Engineer: The target is an acylphosphatase from Microbacteriaceae: MKRVHIIVTGTVQGVGFRYATKAEAERLGVTGWVRNVGSDRVEAEVQGDDDRVDEMQRWLQHGPPYAAVERINVGDAAIVDGEERFRILRTE

The starting antibody Fv, numbered sequentially along each chain, is: VH: QVQLVQSGAEVKKPGSSVKVSCKASGGSFIRYIIGWVRQAPGQGLEWVGSVIPVIGPANYARKFQGRVTITADKSSNIAYMELTSLRFEDTAVYYCARENDNVADPDDDDNDEDTEVWGQGTTVTVSS VL: QSALTQPPSASGSPGQSVTISCTGTYNDNDPYVFHSWYQQHAGKVPKLMIFEGEPADSGVPDRFSGSKSGNTASLTVSGLQAEDEADYYCSSISFGKFVEVFGGGTKLTVL

In silico complex, binder last:
Amino acid sequence: MKRVHIIVTGTVQGVGFRYATKAEAERLGVTGWVRNVGSDRVEAEVQGDDDRVDEMQRWLQHGPPYAAVERINVGDAAIVDGEERFRILRTE
Amino acid sequence: QVQLVQSGAEVKKPGSSVKVSCKASGGSFIRYIIGWVRQAPGQGLEWVGSVIPVIGPANYARKFQGRVTITADKSSNIAYMELTSLRFEDTAVYYCARENDNVADPDDDDNDEDTEVWGQGTTVTVSS
Amino acid sequence: QSALTQPPSASGSPGQSVTISCTGTYNDNDPYVFHSWYQQHAGKVPKLMIFEGEPADSGVPDRFSGSKSGNTASLTVSGLQAEDEADYYCSSISFGKFVEVFGGGTKLTVL
């Protein structure tokens, strides 16, 4: 089990990115959250089995069909005990 | 708070065109889906089309393809829907909406900026 | 996919639960199809209540909930109150094809 912090930069807002991220997270059985940041970024934390988190991270490099990801930054994050769902948080 | 204010009611003859405007105040269109939905008297909601300003081109319901044009002016925060070759059955209230590609977490009482917002509606009456 | 089917009416007494169904053929090539429920009181603009089974914002009462199974989305209104009397519309939106469709609507009556 691991948790990662991810920032996706590009044409990633207004294209369904956050809801597509939640749908993919639910399909993979990972928990965490996603939100818009500023005007050109999506920020997420993803937690689950290592192979599932890796798969989620690979999906985030491309996103939904209308997204154009220019850059992705990934770092480690501390495990959150008892996290049971994937949420969409308010924009920052 | 974001408000969407639409242009006033219009009475049109069959075969003519109408262009409805939708202006955002207190917020922006740029990163949201701008949708157009109509409701004929006594009828349900019907999607007309939408534009995502960061992508550019709008998409339309098949029944309106060729008769509708939806645009958004990013600098003025005004969206437009133009419907041509008007028919009697186009009589309806036309709504614009600033739709989010997400909804806020319900546990956060302060997250109003991503809330879906609807305009007041524009009544278009087609009569001879 | 072109249509979402809802029952034209539903009813319940105060305090009861009512479930409204919404059935449609979704494009199985499109993993980015999302479902919504709107409430419209007579003479008012529609309000988004449920998106993908979750309340749309903090202003949506907890008694409104959504679920999905296969090609059917459901809206449940528990603890029914008089102010819940309204028209309810399901909607689906595809970000893969960028199309949206509404169901025909359900008139909910509180007895």
């Amino acid at each position: 089990m691991k948790r990662v912090h991810i920032i996706v930069t590009g044409t990633v807002q207004g294209v369904g990115f956050r809801y597509a991220t939640k749908a993919e997270a639910e399909r993979l059985g990972v928990t965490g959250w996603v939100r818009n940041v500023g005007s050109d970024r999506v920020e997420a934390e993803v937690q689950g089995d290592d192979d599932r988190v890796d798969e989620m991270q690979r999906w985030l490099q491309h996103g939904p069909p209308y997204a154009a990801v220019e850059r992705i930054n990934v770092g480690d994050a501390a495990i959150v005990d008892g996290e049971e769902r994937f949420r969409i948080l308010r924009t920052e | 708070q974001v408000q969407l204010v639409q242009s006033g009611a219009e009475v049109k003859k069959p075969g003519s065109s109408v262009k409805v405007s939708c202006k955002a105040s207190g917020g922006s269109f740029i990163r949201y889906i701008i949708g157009w939905v109509r409701q004929a008297p006594g009828q349900g909601l019907e999607w007309v089309g939408s534009v995502i300003p960061v992508i550019g081109p709008a998409n339309y319901a098949r029944k309106f393809q060729g008769r509708v044009t939806i645009t958004a002016d990013k600098s003025s925060n005004i969206a437009y829907m133009e419907l041509t070759s008007l028919r009697f059955e186009d009589t309806a209230v036309y709504y614009c909406a600033r739709e989010n590609d997400n909804v806020a977490d319900p546990d956060d009482d302060d997250n109003d900026e991503d809330t879906e917002v609807w305009g007041q509606g524009t009544t278009v009456t087609v009569s001879s | 996919q072109s249509a979402l089917t809802q029952p034209p009416s539903a009813s319940g007494s105060p305090g009861q639960s009512v479930t409204i169904s919404c059935t449609g053929t979704y494009n199985d090539n499109d993993p980015y199809v999302f479902h919504s429920w709107y409430q419209q009181h007579a003479g008012k603009v529609p309000k988004l209540m449920i998106f993908e089974g979750e309340p749309a914002d903090s202003g949506v009462p907890d008694r409104f909930s959504g679920s999905k199974s296969g090609n059917t989305a459901s809206l449940t209104v528990s603890g029914l109150q008089a102010e819940d009397e309204a028209d309810y519309y399901c909607s689906s939106i595809s970000f893969g094809k960028f199309v949206e469709v509404f169901g025909g609507g359900t008139k909910l009556t509180v007895l």

Where do they meet?

Analyst: Mainly at target residues Gly14 to Ala20, Pro65 and Tyr66, and the arginine-rich stretch from Arg85 to Arg90. The acidic heavy-chain CDR-H3 loop faces the arginines, while light-chain aromatics cover target Tyr19, Ala20 and Tyr66. All structures and binding outcomes here are predicted, not measured.

Engineer: What about threonines in place of light-chain Gly96 and Lys97?

Analyst: Predicted binding is improved, and this design becomes the reference. In CDR-L3, Thr96 grazes target Pro65 and Tyr66 as glycine did, and Thr97 newly brushes Tyr66. Such faint contacts hardly explain the gain.

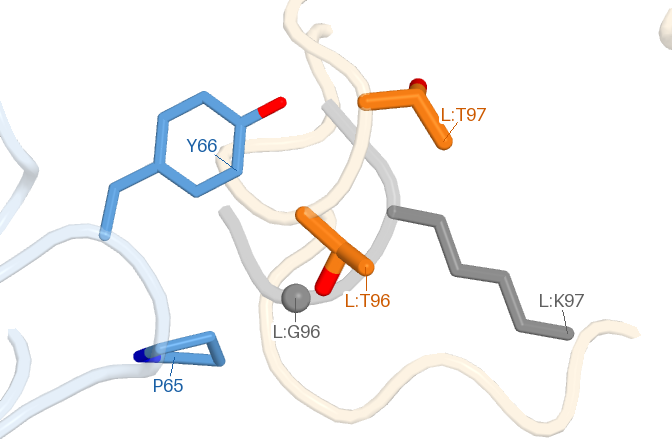
Light-chain Thr96 and Thr97 near target Pro65 and Tyr66, with old side chains gray, new ones orange and target residues blue. Each close-up shows one of several predicted models, with close polar atoms joined by dashes; the text counts only contacts that most of the models share.

Engineer: Asparagine in place of light-chain Tyr32, with tryptophan in place of Phe95?

Analyst: Predicted affinity falls sharply, and the complex cannot be placed reliably. Tyr32 lay against target Ala20 and Pro65, and Phe95 against Gly16. Lost nonpolar cover or crowding by the larger ring could be responsible.

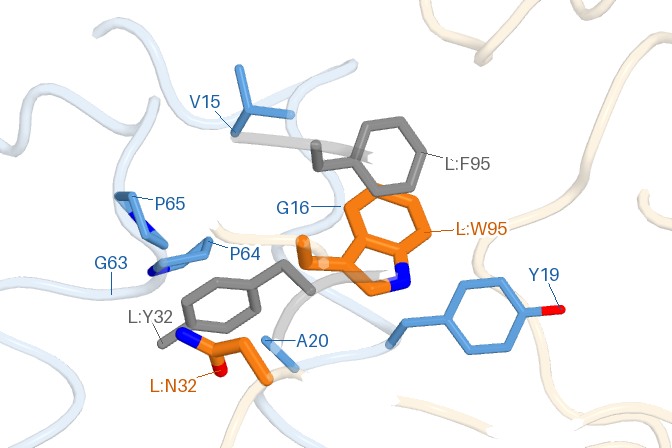
Light-chain Asn32 and Trp95, with target Gly16, Ala20 and Pro65.

Engineer: Leucine in place of light-chain Tyr32, and arginine in place of Phe51?

Analyst: Predicted binding is essentially unchanged, so the reference stays. Leucine keeps target Ala20 but loses Pro65, and framework position 51 lets go of target Tyr19. Neither ring seems essential here.

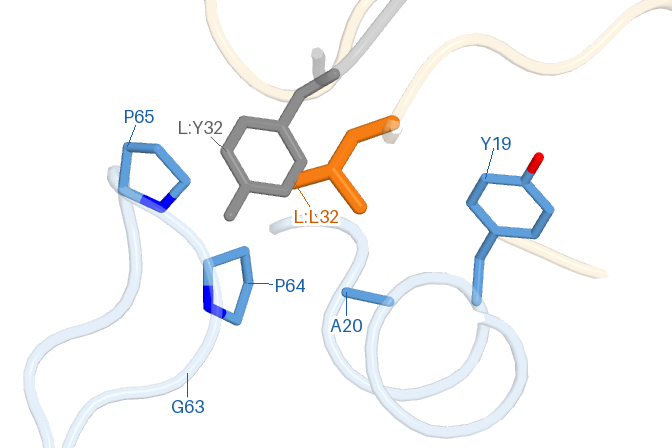
Light-chain Leu32, with target Tyr19, Ala20 and Pro65.

Engineer: Glycine in place of heavy-chain Asn102?

Analyst: The predicted effect is strongly positive, giving a new reference. Asparagine pressed against target Arg18, Tyr19 and Ile88, which glycine only skims. Heavy-chain Asp101 and Asp114 gain hydrogen bonds to the backbone of target Tyr19 and Thr91, respectively. Heavy-chain Asp105 gains a salt bridge to target Arg87, though Asp107 loses its bridge to Arg85. Removing the side chain probably lets CDR-H3 settle better.

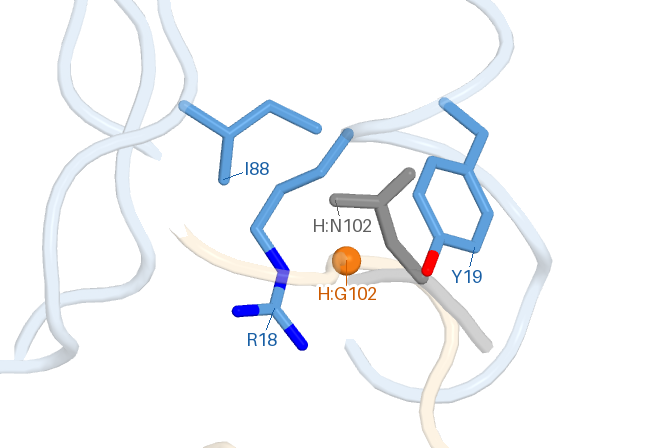
Heavy-chain Gly102 beside target Arg18, Tyr19 and Ile88.

Engineer: And glycine in place of light-chain Phe98?

Analyst: Predicted binding is reduced. The ring covered target Val15 and Tyr66, whereas glycine scarcely reaches Tyr66. Heavy-chain Asp101 also loses backbone hydrogen bonds to target Phe17 and Tyr19, suggesting that this hydrophobic contact steadies the wider interface.

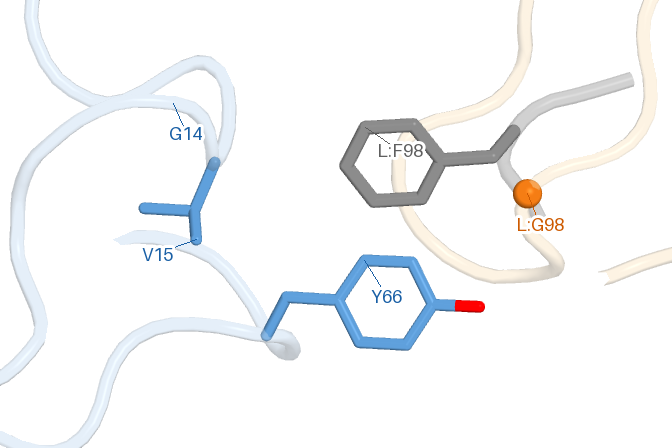
Light-chain Gly98, with target Val15 and Tyr66.

Engineer: Proline in place of heavy-chain Ala104, plus valine in place of light-chain Phe34?

Analyst: Predicted affinity rises greatly, and both carry forward. Alanine met only target Arg90; proline also rests on Ile88 and Leu89, and may stiffen the loop. Valine keeps target Tyr19 but releases Ala23, while light-chain Tyr32 gains Ala23 and a hydrogen bond to target Glu24. The credit cannot be divided between the substitutions.

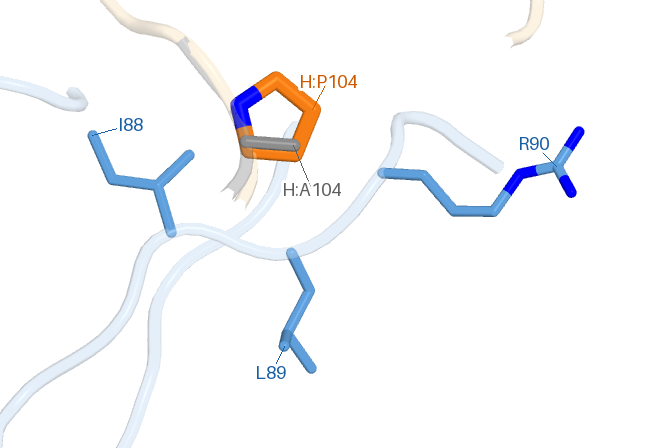
Heavy-chain Pro104 against target Ile88, Leu89 and Arg90.

Engineer: Serine in place of heavy-chain Asp107, and glutamine in place of Glu113?

Analyst: The predicted effect is negative. Position 107 has only marginal contacts either way, but Gln113 loosens the contact glutamate made with target Thr91. Heavy-chain Asn111 and Asp114 lose their hydrogen bonds to that residue's backbone. Removing negative charge near the target's arginines may also matter.

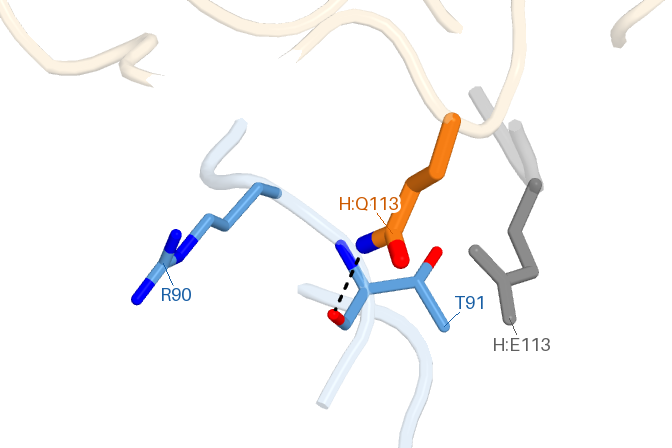
Heavy-chain Gln113 near target Arg90 and Thr91.

Engineer: Asparagine in place of heavy-chain Arg31, with aspartate in place of Glu113?

Analyst: Predicted affinity falls. In CDR-H1, Asn31 keeps hydrogen bonds to target Gln13 and Gly14, and swaps packing against Ser39 for a bond to its backbone. The shorter Asp113 loses target Thr91, and the neighbouring backbone bonds go again, making it the likelier cause.

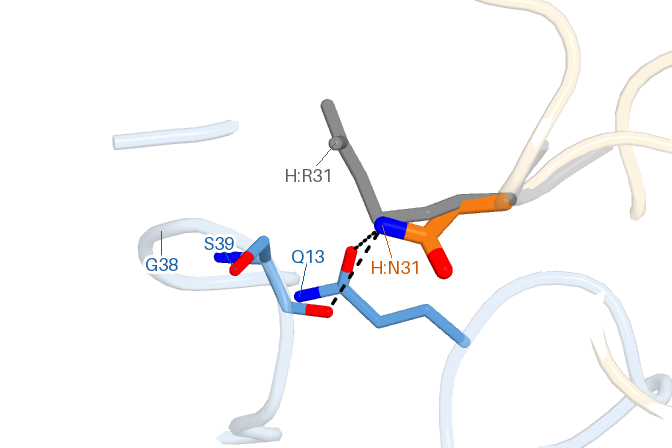
Heavy-chain Asn31 beside target Gln13 and Ser39.

Engineer: Asparagine in place of heavy-chain Arg31 again, now with glutamine in place of light-chain Val33?

Analyst: Predicted binding is about the same, and neither is kept. Asn31 repeats those hydrogen bonds, while glutamine, like valine, only brushes target Tyr19. Both appear tolerated.

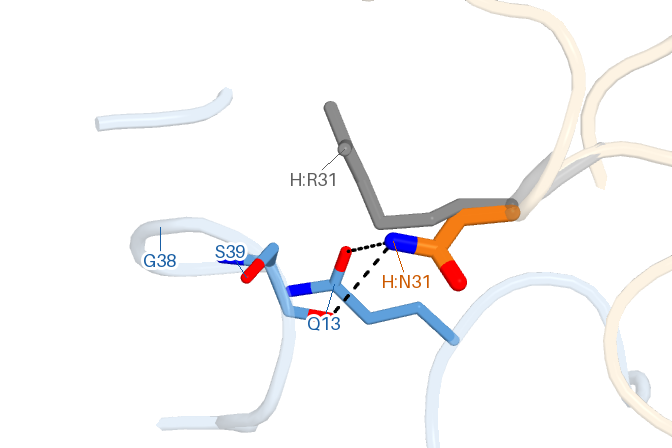
Heavy-chain Asn31, with target Gln13, Gly38 and Ser39.

Engineer: Leucine in place of heavy-chain Glu113, and serine in place of Asp114?

Analyst: Predicted binding is greatly reduced, with no dependable binding arrangement. Glu113 leaned on target Thr91; Asp114 formed a salt bridge with Arg18 and hydrogen bonds with Thr91. Losing both carboxylates plausibly unmoors this end of CDR-H3.

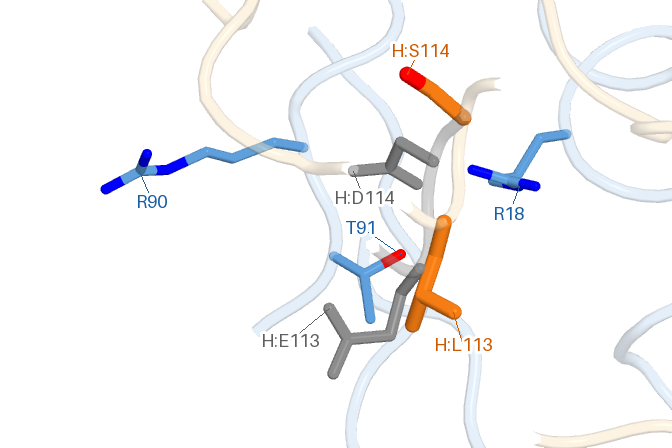
Heavy-chain Leu113 and Ser114, with target Arg18, Arg90 and Thr91.

Engineer: Isoleucine in place of heavy-chain Asp114, with aspartate in place of light-chain Phe98?

Analyst: The predicted effect is strongly negative, and the placement is again uncertain. Isoleucine cannot pair with target Arg18, and aspartate puts charge where a ring covered target Val15 and Tyr66. Either could be costly.

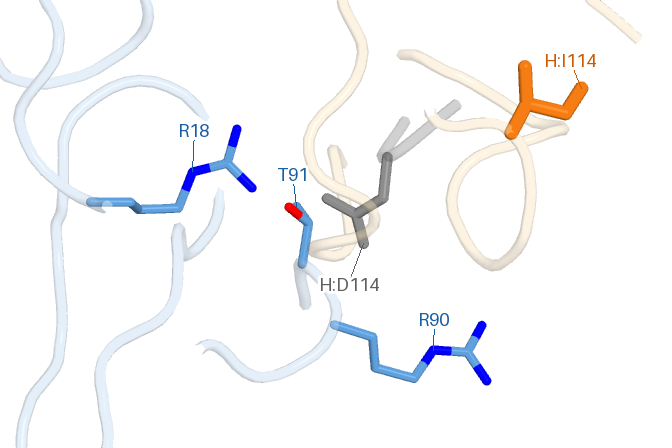
Heavy-chain Ile114, laid onto the earlier design's pose, with target Arg18, Arg90 and Thr91.

Engineer: What about aspartate in place of heavy-chain Glu113 alone?

Analyst: Predicted binding is reduced. Contact with target Thr91 disappears, heavy-chain Asn111 loses its hydrogen bond there, and Asp114 no longer nestles against target Arg90 and Thr91. Since charge is preserved, glutamate's extra length seems to matter.

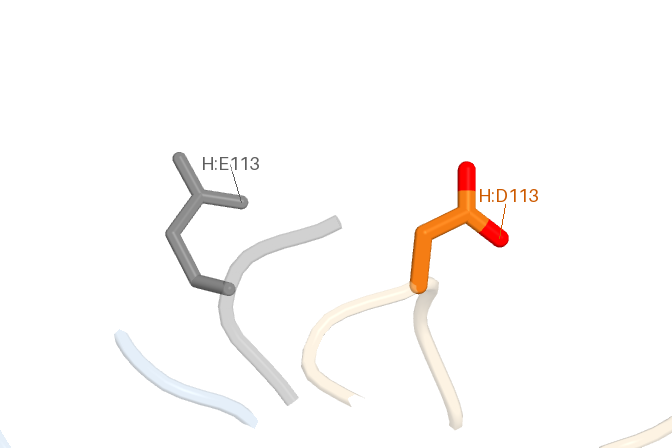
Heavy-chain Asp113, with the old binder laid onto the new pose and no target residue close enough to draw.

Engineer: Arginine in place of heavy-chain Asp105, and lysine in place of light-chain Pro31?

Analyst: The predicted effect is neutral, so the reference stands. Asp105 had a salt bridge to target Arg85 and a backbone bond to Ile88; arginine instead brings like charge near Arg85 and Arg87. Lys31 loses proline's faint touch on target Ala23. The contacts do not explain this tolerance.

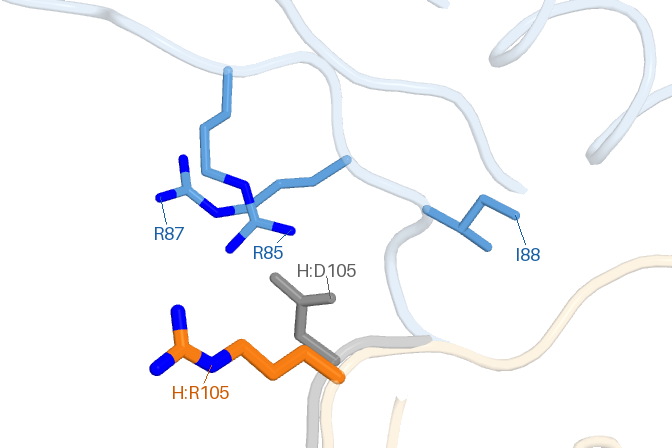
Heavy-chain Arg105 near target Arg85, Arg87 and Ile88.

Engineer: Serines in place of heavy-chain Ile52 and light-chain Val34?

Analyst: Predicted affinity holds level, and neither carries forward. Ser52, in CDR-H2, trades glancing contacts with target Gly14 and Val15 for a hydrogen bond to the Gly14 backbone. Ser34 still meets target Tyr19, now joined by light-chain Tyr32 and Phe51, which may compensate for its smaller size.

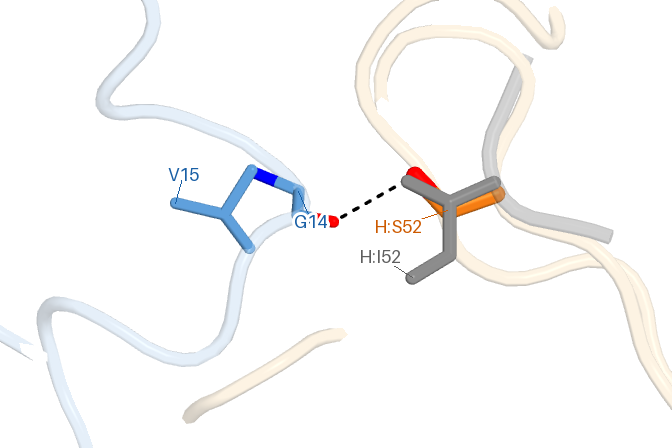
Heavy-chain Ser52 beside target Gly14 and Val15.

Engineer: Asparagine in place of light-chain Glu54?

Analyst: Predicted binding is effectively unchanged, leaving the reference in place. This CDR-L2 position gives up a salt bridge to target Arg85 and merely grazes Lys22, so that bridge apparently contributes little.

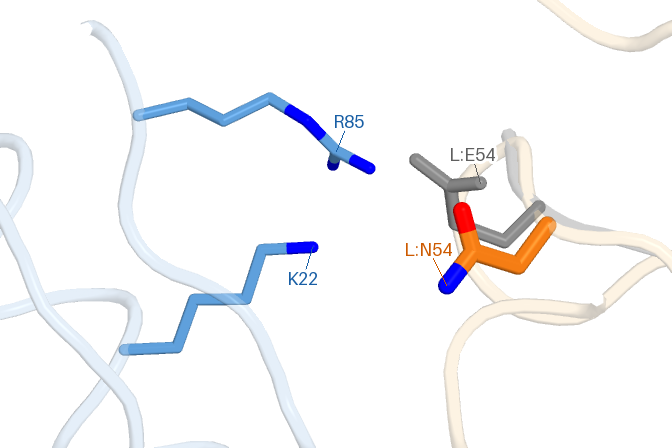
Light-chain Asn54, with target Lys22 and Arg85.

Engineer: Asparagine in place of heavy-chain Arg31, with threonine in place of Pro57?

Analyst: Predicted affinity rises, and both are kept. Asn31 again bonds to target Gln13, Gly14 and Ser39. Thr57 rests against target Tyr66, where proline made no lasting contact. Earlier designs with Asn31 showed no gain, so threonine is the likelier contributor, though it never appears alone.

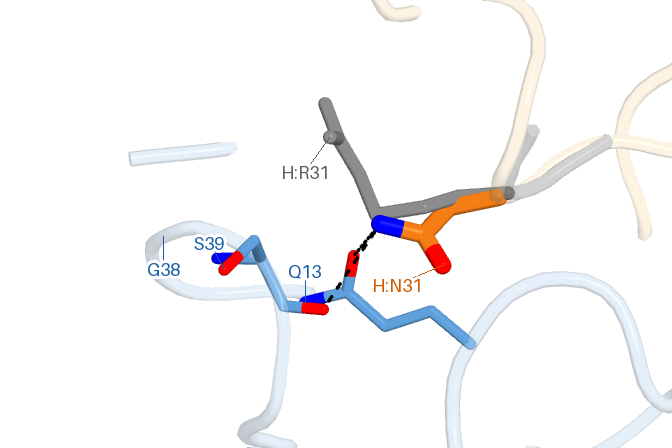
Heavy-chain Asn31 next to target Gln13, Gly38 and Ser39.

Engineer: Which design is best overall?

Analyst: That last one, with predicted binding greatly improved over the start and a confidently modelled interface. It carries heavy-chain Asn31, Thr57, Gly102 and Pro104, and light-chain Val34, Thr96 and Thr97: VH: QVQLVQSGAEVKKPGSSVKVSCKASGGSFINYIIGWVRQAPGQGLEWVGSVIPVIGTANYARKFQGRVTITADKSSNIAYMELTSLRFEDTAVYYCARENDGVPDPDDDDNDEDTEVWGQGTTVTVSS VL: QSALTQPPSASGSPGQSVTISCTGTYNDNDPYVVHSWYQQHAGKVPKLMIFEGEPADSGVPDRFSGSKSGNTASLTVSGLQAEDEADYYCSSISFTTFVEVFGGGTKLTVL

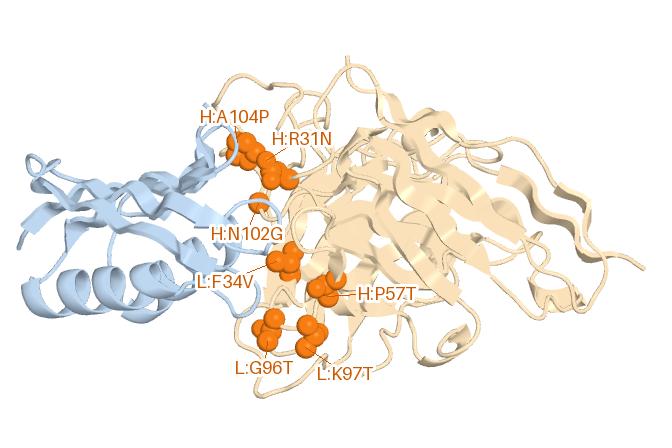
The whole final complex, target pale blue and binder pale orange, with side chains that differ from the start as orange spheres.

Engineer: So what does this target want from a binder?

Analyst: The predictions favor an acidic, closely fitting CDR-H3. Heavy-chain Asp101 and Asp114 pair with target Arg18, and Glu113 supports the hydrogen bonding around target Thr91. Glycine suits heavy-chain position 102, and proline at 104 fits along target Ile88 to Arg90, though its benefit is seen only alongside light-chain Val34.

Around that loop, they favor nonpolar cover: light-chain Phe98 on target Val15 and Tyr66, Phe95 on Gly16, and tyrosine or leucine at light-chain 32 on Ala20. Heavy-chain Thr57 adds contact with target Tyr66, while the salt bridges to target Arg85 look dispensable.

Avoid shortening heavy-chain Glu113, restoring asparagine at 102, or stripping the ring from light-chain Phe98. Replacing heavy-chain Glu113 or Asp114 with uncharged residues, or combining light-chain Asn32 with Trp95, also goes with weaker predicted binding, though only paired substitutions show this.